# Reading a binder's footprint on bacterioferritin

The surface this binder covers is a stretch of helices with a loop alongside. Greasy side chains lie among acidic and basic ones, so a partner has to offer nonpolar contact in some places and the right charge in others. The target is bacterioferritin, a bacterial iron-storage protein. The binder is a minibinder of 63 residues, with three helices joined by loops.

Target sequence: MGSVNEKVYKMLCEVYTAEIGAIGIYMDQHTKCEDLGLNKLAEMLKKDAIDEMKHAEMLAGRILFLGEIVKNQKHALPEEKQFDIVKMLKLNRDIEVEAIARLNEGITICFNEKDHGSRMLLEEILKSEEEHLSNLQTMVNNIEKYGDQYIVLHLM

Starting binder sequence: MLTEEFADVFEEVYKIAQEKAIEEGNPDGIPDEDLIEDMLSTIFEMAEKDDPELARELALSLV

Backbone model:
């Protein structure tokens, strides 16, 4: 029975680790956008960071409920070398795509291991990440189509 | 429960941590993940107690 929970535990820690990394990235982007007067974009990034904080809390709580110790597996954060709005949004889109893939794999693991409590929690997080991806993809599409007009009208 | 008030506390302390990371030679300004996690744990605990001022004081002490 311990080996049945090890797959779920390890996966939950991987998702938790990714959430912690995303918080740092999105908060850093938030502060840079604020400094540049991109106030609507800064608020959107802060909201996304807050969602990742809620996800981290949910995951830590679930791991503790299962009687395990929360482990941050610490991965190198993606690096932004220079501020570029389009590059930043594409980086964030990639982060969300990877998060969705990880969550879908984790949901399958939870189903196969019959841990439906963890499965339900991951499905809730998945909904949140899909909303982030949809918003990011819309922003990327609009900037590519309308350029600076979109930034001035919607992101400042 | 993470409310907007506690998220604002996190943002305030994060900016100070960011300044210190830059001073220490990290040009990206992203604080260490251990520090981010410790700040979150403190803020979540204080949110349970509905004490944003103590959340701020304790989180600042980590930075």
């Amino acid at each position: 029975m311990g080996s049945v929970n090890e797959k779920v535990y390890k996966m939950l820690c991987e998702v938790y680790t990714a959430e912690i990394g995303a918080i740092g990235i999105y908060m850093d982007q938030h502060t840079k956008c604020e400094d540049l007067g991109l106030n609507k974009l800064a608020e959107m990034l802060k909201k996304d960071a807050i969602d990742e904080m809620k996800h981290a809390e949910m995951l830590a709580g679930r791991i503790l409920f299962l009687g395990e110790i929360v482990k941050n597996q610490k991965h190198a954060l993606p690096e932004e070398k220079q501020f570029d709005i389009v590059k930043m949004l594409k980086l964030n889109r990639d982060i969300e795509v990877e998060a969705i893939a990880r969550l879908n794999e984790g949901i399958t693991i939870c189903f196969n291991e019959k841990d439906h409590g963890s499965r339900m929690l991951l499905e809730e997080i998945l909904k949140s990440e899909e909303e982030h991806l949809s918003n990011l993809q819309t922003m990327v599409n609009n900037i590519e189509k309308y350029g600076d007009q979109y930034i001035v009208l919607h992101l400042m | 429960m993470l409310t907007e008030e506690f998220a604002d506390v996190f943002e305030e302390v994060y900016k100070i941590a960011q300044e210190k990371a830059i001073e220490e030679g990290n040009p990206d300004g992203i604080p260490d993940e251990d520090l981010i996690e410790d700040m979150l744990s403190t803020i979540f605990e204080m949110a349970e107690k509905d004490d944003p001022e103590l959340a701020r004081e304790l989180a600042l002490s980590l930075v």

On the target, Ile20, Ile23, Met27, Ile50 and Met53 supply much of the greasy surface. Lys46 and Lys54 carry positive charge, and Asp28, Glu34 and Glu57 negative charge. Asn72, Lys74, Leu77 and Glu79 lie at the loop side. The binder meets this patch mainly with its first two helices.

Both the structures and the verdicts on binding below come from a computer model, and nothing has been measured.

Each variant is compared with the working design, meaning the best design so far. A substitution such as p.Lys15Glu replaces binder Lys15 with Glu. Try to answer each question before reading on.

## p.Lys15Glu/p.Glu37Asp/p.Thr42Ile/p.Val63Ile

What is the impact of p.Lys15Glu/p.Glu37Asp/p.Thr42Ile/p.Val63Ile on the predicted binding strength of this binder? It decreases by a large margin, so the working design stays as it is.

In the first helix, binder Lys15 packs on target Thr31 and forms a salt bridge with target Glu34. Glu15 instead places a negative charge near that same acid. In the second helix, Glu37 hydrogen-bonds to target Tyr16 and Asn72; Asp37 keeps only the bond to Tyr16. Positions 42 and 63 have no steady target contact before or after. Repulsion between Glu15 and target Glu34 probably contributes, though the four substitutions are not separated.

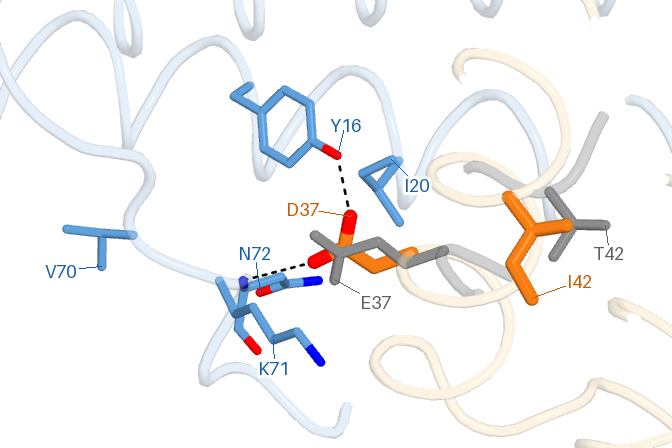
Close-up of p.Glu37Asp/p.Thr42Ile, with the old side chains in gray, the new ones in orange and target residues Tyr16, Ile20, Val70, Lys71 and Asn72 in blue. Only one of the repeated predictions is pictured each time, with dashes for its possible hydrogen bonds; a bond that most other predictions lack is treated as absent in the text.

## p.Glu37Ser/p.Val63Ile

Hypothetically, would p.Glu37Ser/p.Val63Ile make this binder worse at binding the target, or better? Neither, by prediction: it comes out about the same, and the working design is kept.

Binder Ser37 still hydrogen-bonds to target Tyr16. It gives up the Glu37 bond to target Asn72 but now packs on that residue and on Ile20. Nearby, binder Asp34 gains a hydrogen bond to target Asn72. Residue 63, in a loop, touches nothing steadily in either version. A small polar side chain seems able to replace the acid here, with the new contacts perhaps offsetting the lost one.

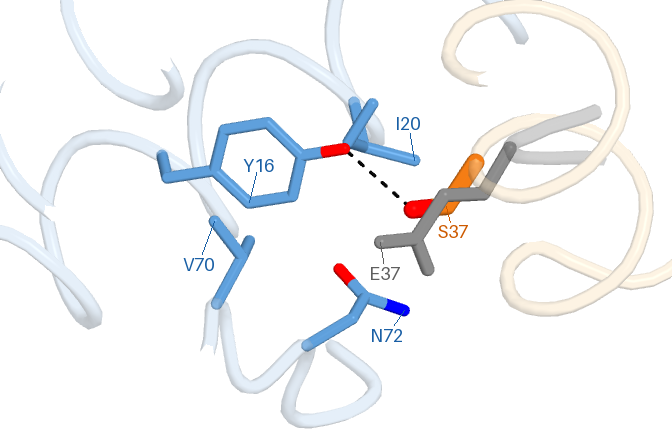
Close-up of p.Glu37Ser beside target residues Tyr16, Ile20, Val70 and Asn72.

## p.Lys15Pro/p.Glu33Pro/p.Glu37Ala/p.Ser61Glu

Would p.Lys15Pro/p.Glu33Pro/p.Glu37Ala/p.Ser61Glu tighten or loosen the grip on the target? The model expects it to loosen, plainly, and the working design carries on unchanged.

Pro15 has no steady contact, so the packing on target Thr31 and the salt bridge with target Glu34 both go. Glu33, in the second helix, packs on target Ile20; Pro33 instead makes a hydrogen bond from its backbone to target Asn72. Ala37 has only slight contact with Tyr16, Ile20 and Asn72, and no hydrogen bond. Position 61, in the third helix, has no steady target contact in either version. Proline tends to disturb helices, which may add to the loss of Lys15's charge, but the shares cannot be divided.

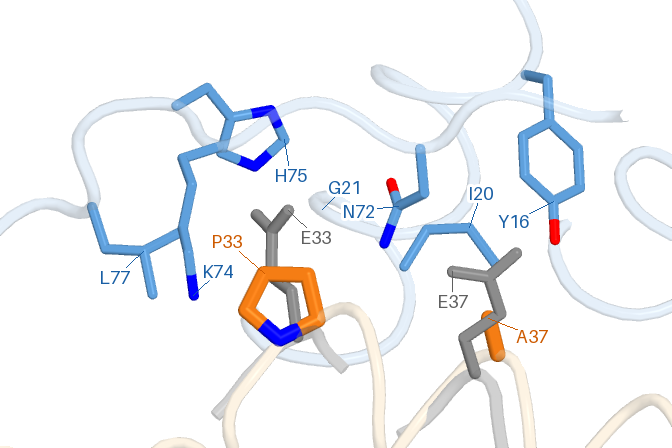
Close-up of p.Glu33Pro/p.Glu37Ala with target residues Tyr16, Ile20, Gly21, Asn72, Lys74, His75 and Leu77.

## p.Asp8Asn/p.Glu11Phe/p.Lys15Phe/p.Phe44Met

Could p.Asp8Asn/p.Glu11Phe/p.Lys15Phe/p.Phe44Met weaken the interaction with the target? Yes, it likely weakens it a great deal, and none of the four is carried forward.

In the first helix, binder Asp8 and Glu11 both form salt bridges with target Lys46. Asn8 keeps only a hydrogen bond to that lysine, while Phe11 packs broadly on Met27, His30, Lys46, Ile50 and Met53. Phe15 packs on target His30 and loses the salt bridge with Glu34. In the second helix, Phe44 packs on target Met53 and Glu57; Met44 keeps only Glu57. The extra greasy contact probably does not repay the lost charge pairs.

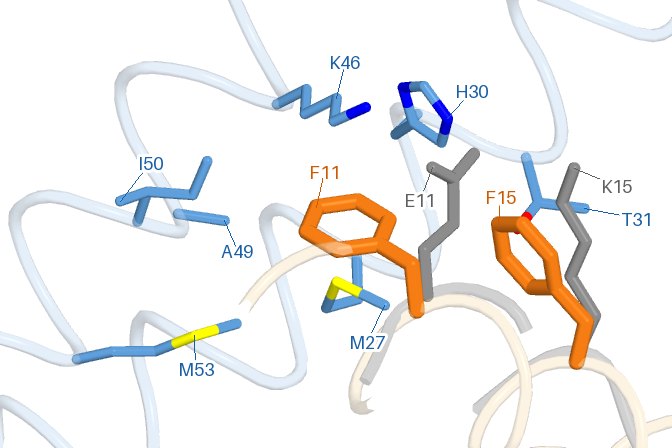
Close-up of p.Glu11Phe/p.Lys15Phe with target residues Met27, His30, Thr31, Lys46, Ala49, Ile50 and Met53.

## p.Glu33Gln/p.Leu58Glu

What does p.Glu33Gln/p.Leu58Glu do to the predicted binding strength? Binding strength is essentially unaffected, and the working design remains in place.

Gln33 still packs on target Ile20, as Glu33 does. It adds hydrogen bonds to target Asn72 and to the backbone of target His75. Residue 58, in the third helix, has no steady contact either way. Elsewhere, binder Leu2 loses its packing on target Lys54. Glutamine is close to glutamate in size but neutral, so position 33 may not need a charge.

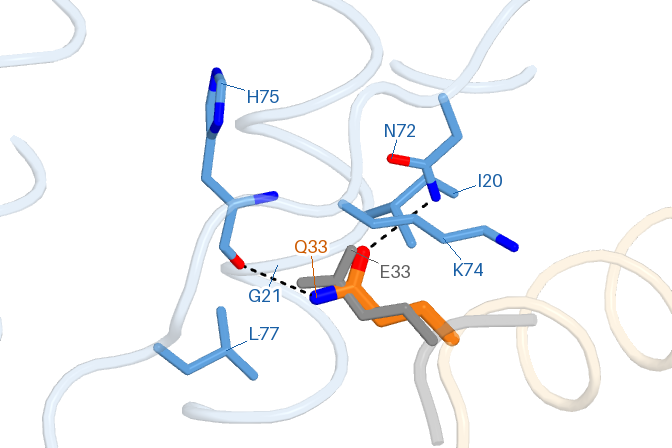
Close-up of p.Glu33Gln with target residues Ile20, Gly21, Asn72, Lys74, His75 and Leu77.

## p.Glu11Asp/p.Glu33Asp/p.Glu37Asp/p.Phe44Tyr

Suppose the working design takes p.Glu11Asp/p.Glu33Asp/p.Glu37Asp/p.Phe44Tyr: is it worse at binding the target, or better? Much worse, the model predicts, and the working design is retained.

Before the change, Glu11 pairs with target Lys46 and hydrogen-bonds to target His30, Glu33 packs on Ile20, Glu37 bonds to Tyr16 and Asn72, and Phe44 packs on Met53 and Glu57. The model cannot place this variant reliably, so its new contacts cannot be read. Aspartate keeps the charge of glutamate but is shorter, which may cost reach at three positions together; the tyrosine may matter too.

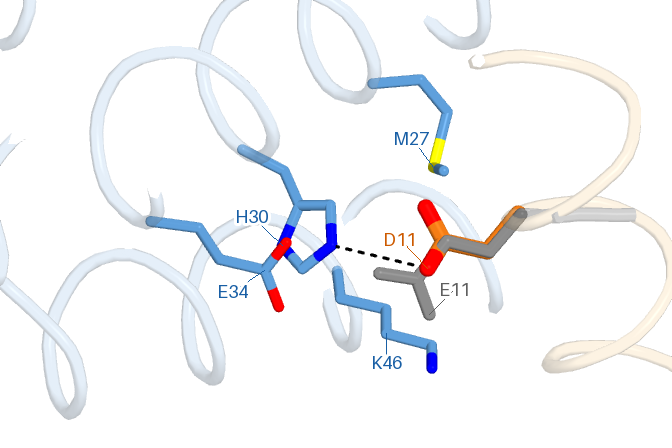
Close-up of p.Glu11Asp with target residues Met27, His30, Glu34 and Lys46.

## p.Leu2His/p.Ala7Asp/p.Glu11Asp/p.Gln18Tyr

Would p.Leu2His/p.Ala7Asp/p.Glu11Asp/p.Gln18Tyr tighten or loosen the hold on the target? It should loosen it severely, so all four are dropped.

Leu2, in the opening loop, packs on target Met53 and Lys54. Ala7, early in the first helix, packs on target Ile50. Glu11 pairs with Lys46, and Gln18, further along that helix, hydrogen-bonds to target Asp28 and Thr31. No dependable arrangement is predicted for the variant. A charged Asp7 is a likely poor match for greasy Ile50, but any of the other three could share the blame.

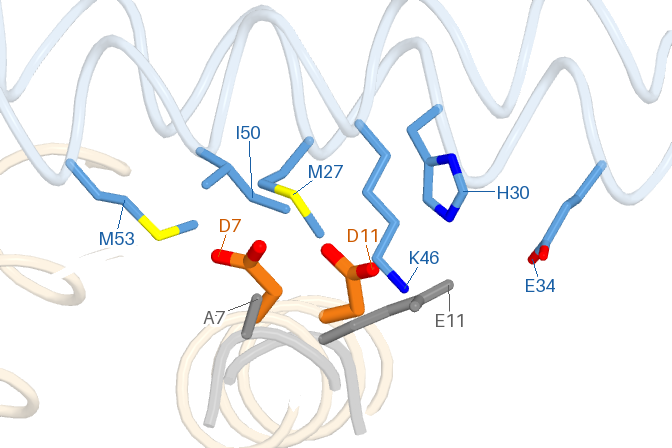
Close-up of p.Ala7Asp/p.Glu11Asp, with the variant laid onto the earlier design's pose, beside target residues Met27, His30, Glu34, Lys46, Ile50 and Met53.

## p.Tyr14His/p.Asp34Asn

Could p.Tyr14His/p.Asp34Asn weaken the interaction with the target? Yes, the prediction is for clearly weaker binding, and the working design is untouched.

Tyr14, in the first helix, packs on target Met27 and Asp28 and hydrogen-bonds to the backbone of target Gly24 and Asp28. His14 keeps the packing but loses those bonds. In the second helix, Asp34 packs on target Lys74 and forms a salt bridge with it; Asn34 makes only light contact with target Asn72. Neutral asparagine cannot replace that charge pair, so both positions may contribute.

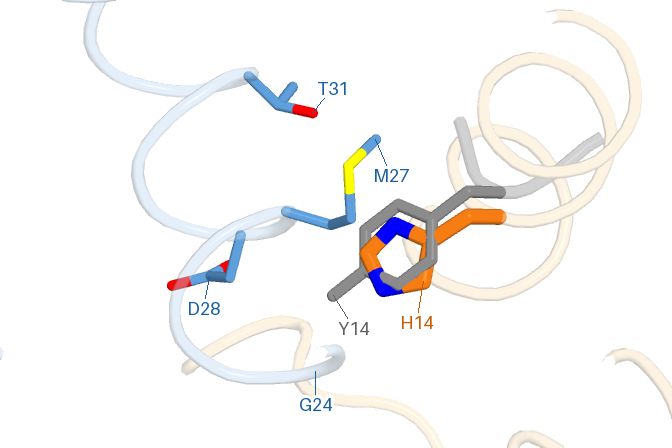
Close-up of p.Tyr14His with target residues Gly24, Met27, Asp28 and Thr31.

## p.Phe10Met/p.Glu37Asn

What impact does p.Phe10Met/p.Glu37Asn have on the expected binding strength? It falls sharply, and the working design is kept.

Phe10, in the first helix, packs on target Ile23, Met27 and Met53. Glu37 hydrogen-bonds to target Tyr16 and Asn72. The variant has no pose that can be trusted, so what replaces these contacts is unknown. Since neutral Ser37 is tolerated earlier, loss of charge at position 37 is a weak explanation by itself. Loss of the aromatic ring at position 10 may matter more, though the pair is not separated.

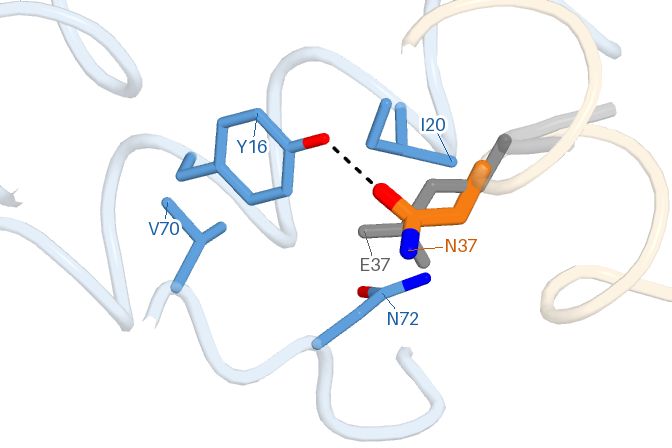
Close-up of p.Glu37Asn with target residues Tyr16, Ile20, Val70 and Asn72.

## p.Asp8Tyr/p.Asp28Glu

Hypothetically, does p.Asp8Tyr/p.Asp28Glu leave the binder better or worse at binding the target? Far worse, according to the model, and neither substitution is kept.

Binder Asp8 forms a salt bridge with target Lys46. Binder Asp28, in the loop between the first two helices, packs on target Glu79 even though both are acidic. The variant's placement is too uncertain to show new contacts. Tyrosine carries no negative charge to pair with Lys46, which may explain much of the loss; Glu28 remains an acid near an acid, and its share is unclear.

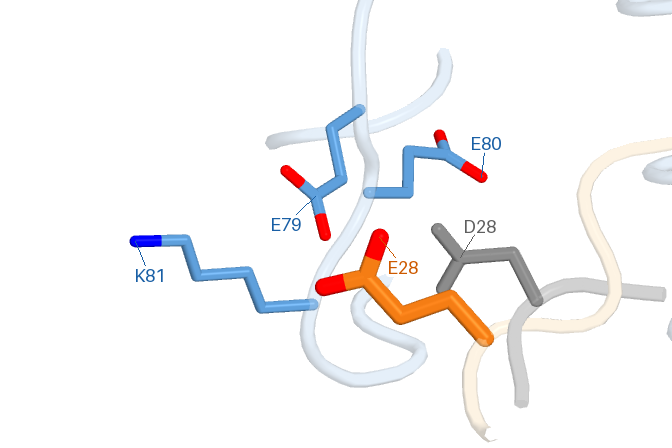
Close-up of p.Asp28Glu, with the variant laid onto the earlier design's pose, beside target residues Glu79, Glu80 and Lys81.

## p.Gln18Tyr/p.Phe44Leu

Would p.Gln18Tyr/p.Phe44Leu tighten or loosen the grip? Neither, likely: predicted binding stays about level, and the working design does not change.

Tyr18 packs on target Lys32 and gives up Gln18's hydrogen bonds to target Asp28 and Thr31. Leu44 still packs on Glu57 but no longer on Met53. Meanwhile, binder Ile36, in the second helix, gains packing on target Ile23 and Gly24. Those new contacts may offset what is lost.

## p.Leu2Val/p.Phe10Trp/p.Glu33Asp/p.Phe44Leu

Could p.Leu2Val/p.Phe10Trp/p.Glu33Asp/p.Phe44Leu weaken the interaction? Yes, very much so by prediction, and the working design stands.

Leu2 packs on target Met53 and Lys54, Phe10 on Ile23, Met27 and Met53, Glu33 on Ile20, and Phe44 on Met53 and Glu57. The model gives no reliable picture of the variant. Leu44 has just appeared in a variant that holds level, so it is a less likely sole cause. Tryptophan is larger than phenylalanine and may be too bulky at position 10, but nothing here isolates it.

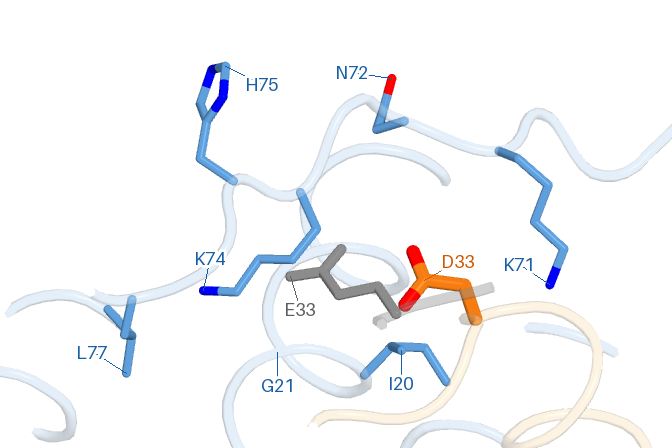
Close-up of p.Glu33Asp with target residues Ile20, Gly21, Lys71, Asn72, Lys74, His75 and Leu77.

## p.Ile30Ser/p.Leu54Glu

What is the impact of p.Ile30Ser/p.Leu54Glu on the modelled binding strength? It increases by a large margin, and both substitutions enter the working design.

Ile30, in the loop before the second helix, packs on target Asp28 and Leu77. Ser30 drops that packing and hydrogen-bonds to target Asp28. Binder Tyr14 also gains a hydrogen bond to the same aspartate. Residue 54, in the third helix, has no steady target contact before or after. A small polar side chain plausibly suits acidic Asp28 better than a greasy one, but the contribution of Glu54 is not tested separately.

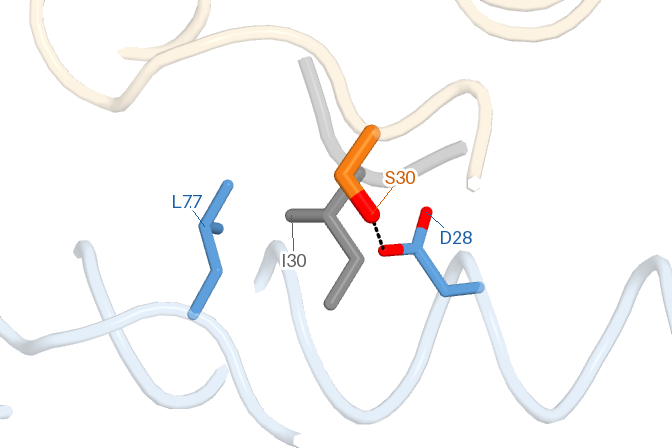
Close-up of p.Ile30Ser with target residues Asp28 and Leu77.

## p.Glu33Gln/p.Glu37Ser/p.Phe44Trp/p.Ala47Gln

With Ser30 and Glu54 in place, would p.Glu33Gln/p.Glu37Ser/p.Phe44Trp/p.Ala47Gln make the binder worse or better at binding the target? Better, plainly so by prediction, and all four join the working design.

All four lie in the second helix. Gln33 packs on target Ile20 and hydrogen-bonds through its backbone to Asn72, in place of Glu33's contacts with Ile20, Gly21, Lys74 and His75. Ser37 keeps the hydrogen bond to Tyr16 and adds packing on Ile20 and Asn72. Phe44 packs only on Glu57 by this stage, whereas Trp44 reaches Ala56, Glu57 and Ala60. Residue 47 makes no steady contact. Binder Met1 also gains packing on Glu57 and Met58. The larger aromatic surface of Trp44 may help, but the gain belongs to the group.

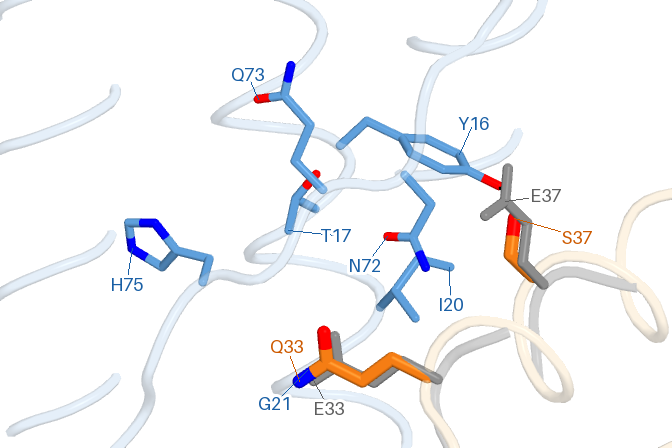
Close-up of p.Glu33Gln/p.Glu37Ser with target residues Tyr16, Thr17, Ile20, Gly21, Asn72, Gln73 and His75.

## p.Met1Gly/p.Glu11Phe/p.Gln18Arg/p.Leu40Gln

Would p.Met1Gly/p.Glu11Phe/p.Gln18Arg/p.Leu40Gln tighten or loosen the grip on the target? It is expected to loosen it, plainly, so the working design is unchanged.

Met1, in the opening loop, packs on target Lys54, Glu57 and Met58; Gly1 has no steady contact. Phe11 packs on Met27, His30, Lys46 and Ile50 but loses Glu11's salt bridge with Lys46. Arg18 gains a salt bridge with target Asp28. Gln40, in the second helix, still packs on Met53 as Leu40 does, and hydrogen-bonds to its backbone. The new polar contacts probably do not make up for Met1's greasy contact and Glu11's charge.

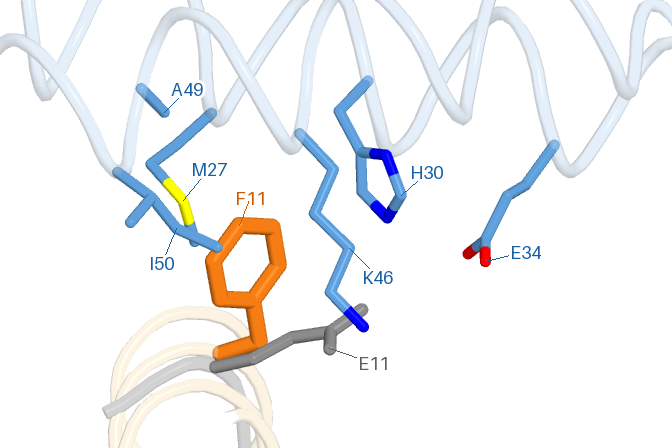
Close-up of p.Glu11Phe with target residues Met27, His30, Glu34, Lys46, Ala49 and Ile50.

## p.Ala7Leu/p.Phe10Tyr/p.Ser37Lys/p.Leu40Tyr

Could p.Ala7Leu/p.Phe10Tyr/p.Ser37Lys/p.Leu40Tyr weaken the interaction with the target? Yes, it likely weakens it greatly, and the working design is kept.

Ala7 packs on target Ile50, Phe10 on Ile23, Met27 and Met53, and Leu40 on Met53. Ser37 hydrogen-bonds to Tyr16 and packs on Tyr16, Ile20 and Asn72. The variant's pose is not dependable enough to describe. Every new side chain is larger than the old one, so crowding is a reasonable guess, with no way to say where it matters most.

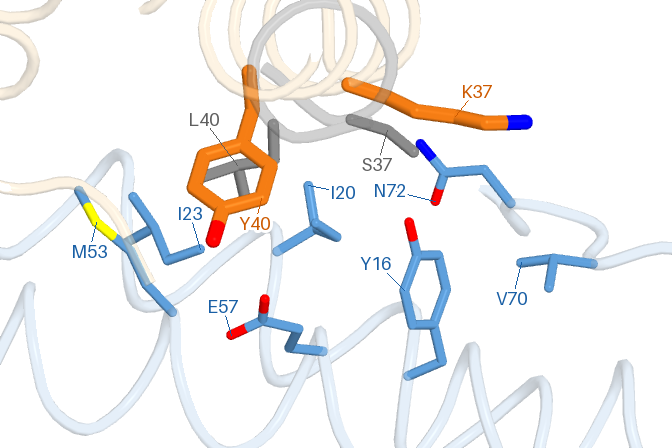
Close-up of p.Ser37Lys/p.Leu40Tyr with target residues Tyr16, Ile20, Ile23, Met53, Glu57, Val70 and Asn72.

## p.Asp8Phe/p.Phe10Pro/p.Glu11Gln/p.Tyr14Phe

What happens to predicted binding strength with p.Asp8Phe/p.Phe10Pro/p.Glu11Gln/p.Tyr14Phe? It drops steeply, and the working design holds.

All four positions are in the first helix. Asp8 and Glu11 form salt bridges with target Lys46, Phe10 packs on Ile23, Met27 and Met53, and Tyr14 hydrogen-bonds to target Asp28 and to the backbone of Gly24. Again the model finds no firm placement. The variant removes both negative charges that face Lys46, a likely part of the loss, alongside a proline that may disturb the helix.

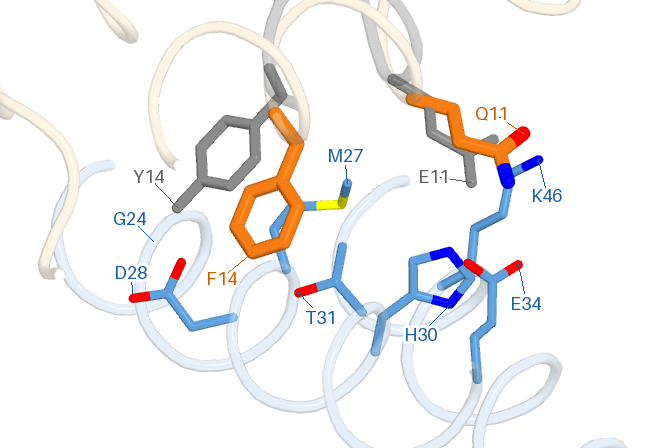
Close-up of p.Glu11Gln/p.Tyr14Phe, with the variant laid onto the earlier design's pose, beside target residues Gly24, Met27, Asp28, His30, Thr31, Glu34 and Lys46.

## p.Met1Glu/p.Leu2Asp

Hypothetically, would p.Met1Glu/p.Leu2Asp make this binder better at binding the target, or worse? Worse, by a plain margin in the prediction, and neither is carried forward.

Glu1 loses Met1's packing on target Lys54, Glu57 and Met58. Leu2 packs on Met53 and hydrogen-bonds through its backbone to Glu57; Asp2 instead packs on Lys54 and forms a salt bridge with it. Binder Trp44 also loses its packing on Ala56 and Ala60. One new charge pair probably does not repay the greasy contact given up.

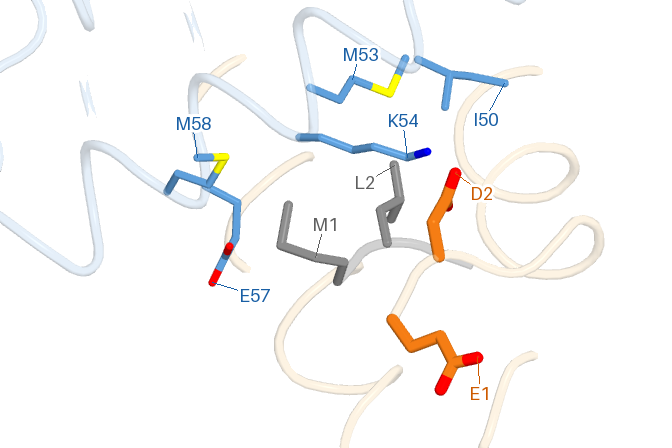
Close-up of p.Met1Glu/p.Leu2Asp with target residues Ile50, Met53, Lys54, Glu57 and Met58.

## The best design and what this target wants

The overall best is the working design carrying p.Ile30Ser/p.Glu33Gln/p.Glu37Ser/p.Phe44Trp/p.Ala47Gln/p.Leu54Glu. It is predicted to bind far better than the starting design.

Final binder sequence: MLTEEFADVFEEVYKIAQEKAIEEGNPDGSPDQDLISDMLSTIWEMQEKDDPEEARELALSLV

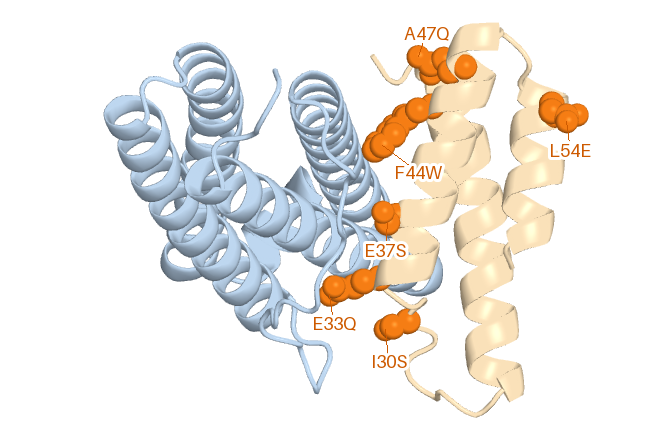
The whole final complex, with the target in pale blue, the binder in pale orange and the side chains that differ from the start as orange spheres.

The predictions favor a first helix that matches the target's charges. Acids at binder positions 8 and 11 face target Lys46, and a lysine at 15 faces target Glu34. Every variant that alters any of these is predicted to bind worse, although always with other substitutions present. At position 11, even the shorter aspartate appears only in much weaker variants.

Between those charges, the predictions favor Phe10 against Ile23, Met27 and Met53, since Met, Trp, Tyr and Pro all appear in much weaker variants. Small Ala7 beside Ile50, Leu40 beside Met53 and the hydrogen-bonding Tyr14 also look worth keeping. At the start of the chain, greasy Met1 and Leu2 are favored over the replacements tried.

Other positions leave more room. Polar residues at 30, 33 and 37 suit the region around target Asp28, Tyr16 and Asn72: Ser30, Gln33 and Ser37 all sit in the best design. Position 37 is still selective, as Asp, Asn, Ala and Lys appear only in weaker variants. Position 44 favors a broad aromatic Trp, while Leu gives mixed results and Met and Tyr appear only in much weaker variants. Position 18 accepts Tyr in one variant but not in another.

The things to avoid, on these predictions, are a new acid facing Glu34, proline within the helices, and trading the charges that face Lys46 and Glu34 for greasy bulk. Because substitutions came in groups, these are leanings for the next design, not proven rules.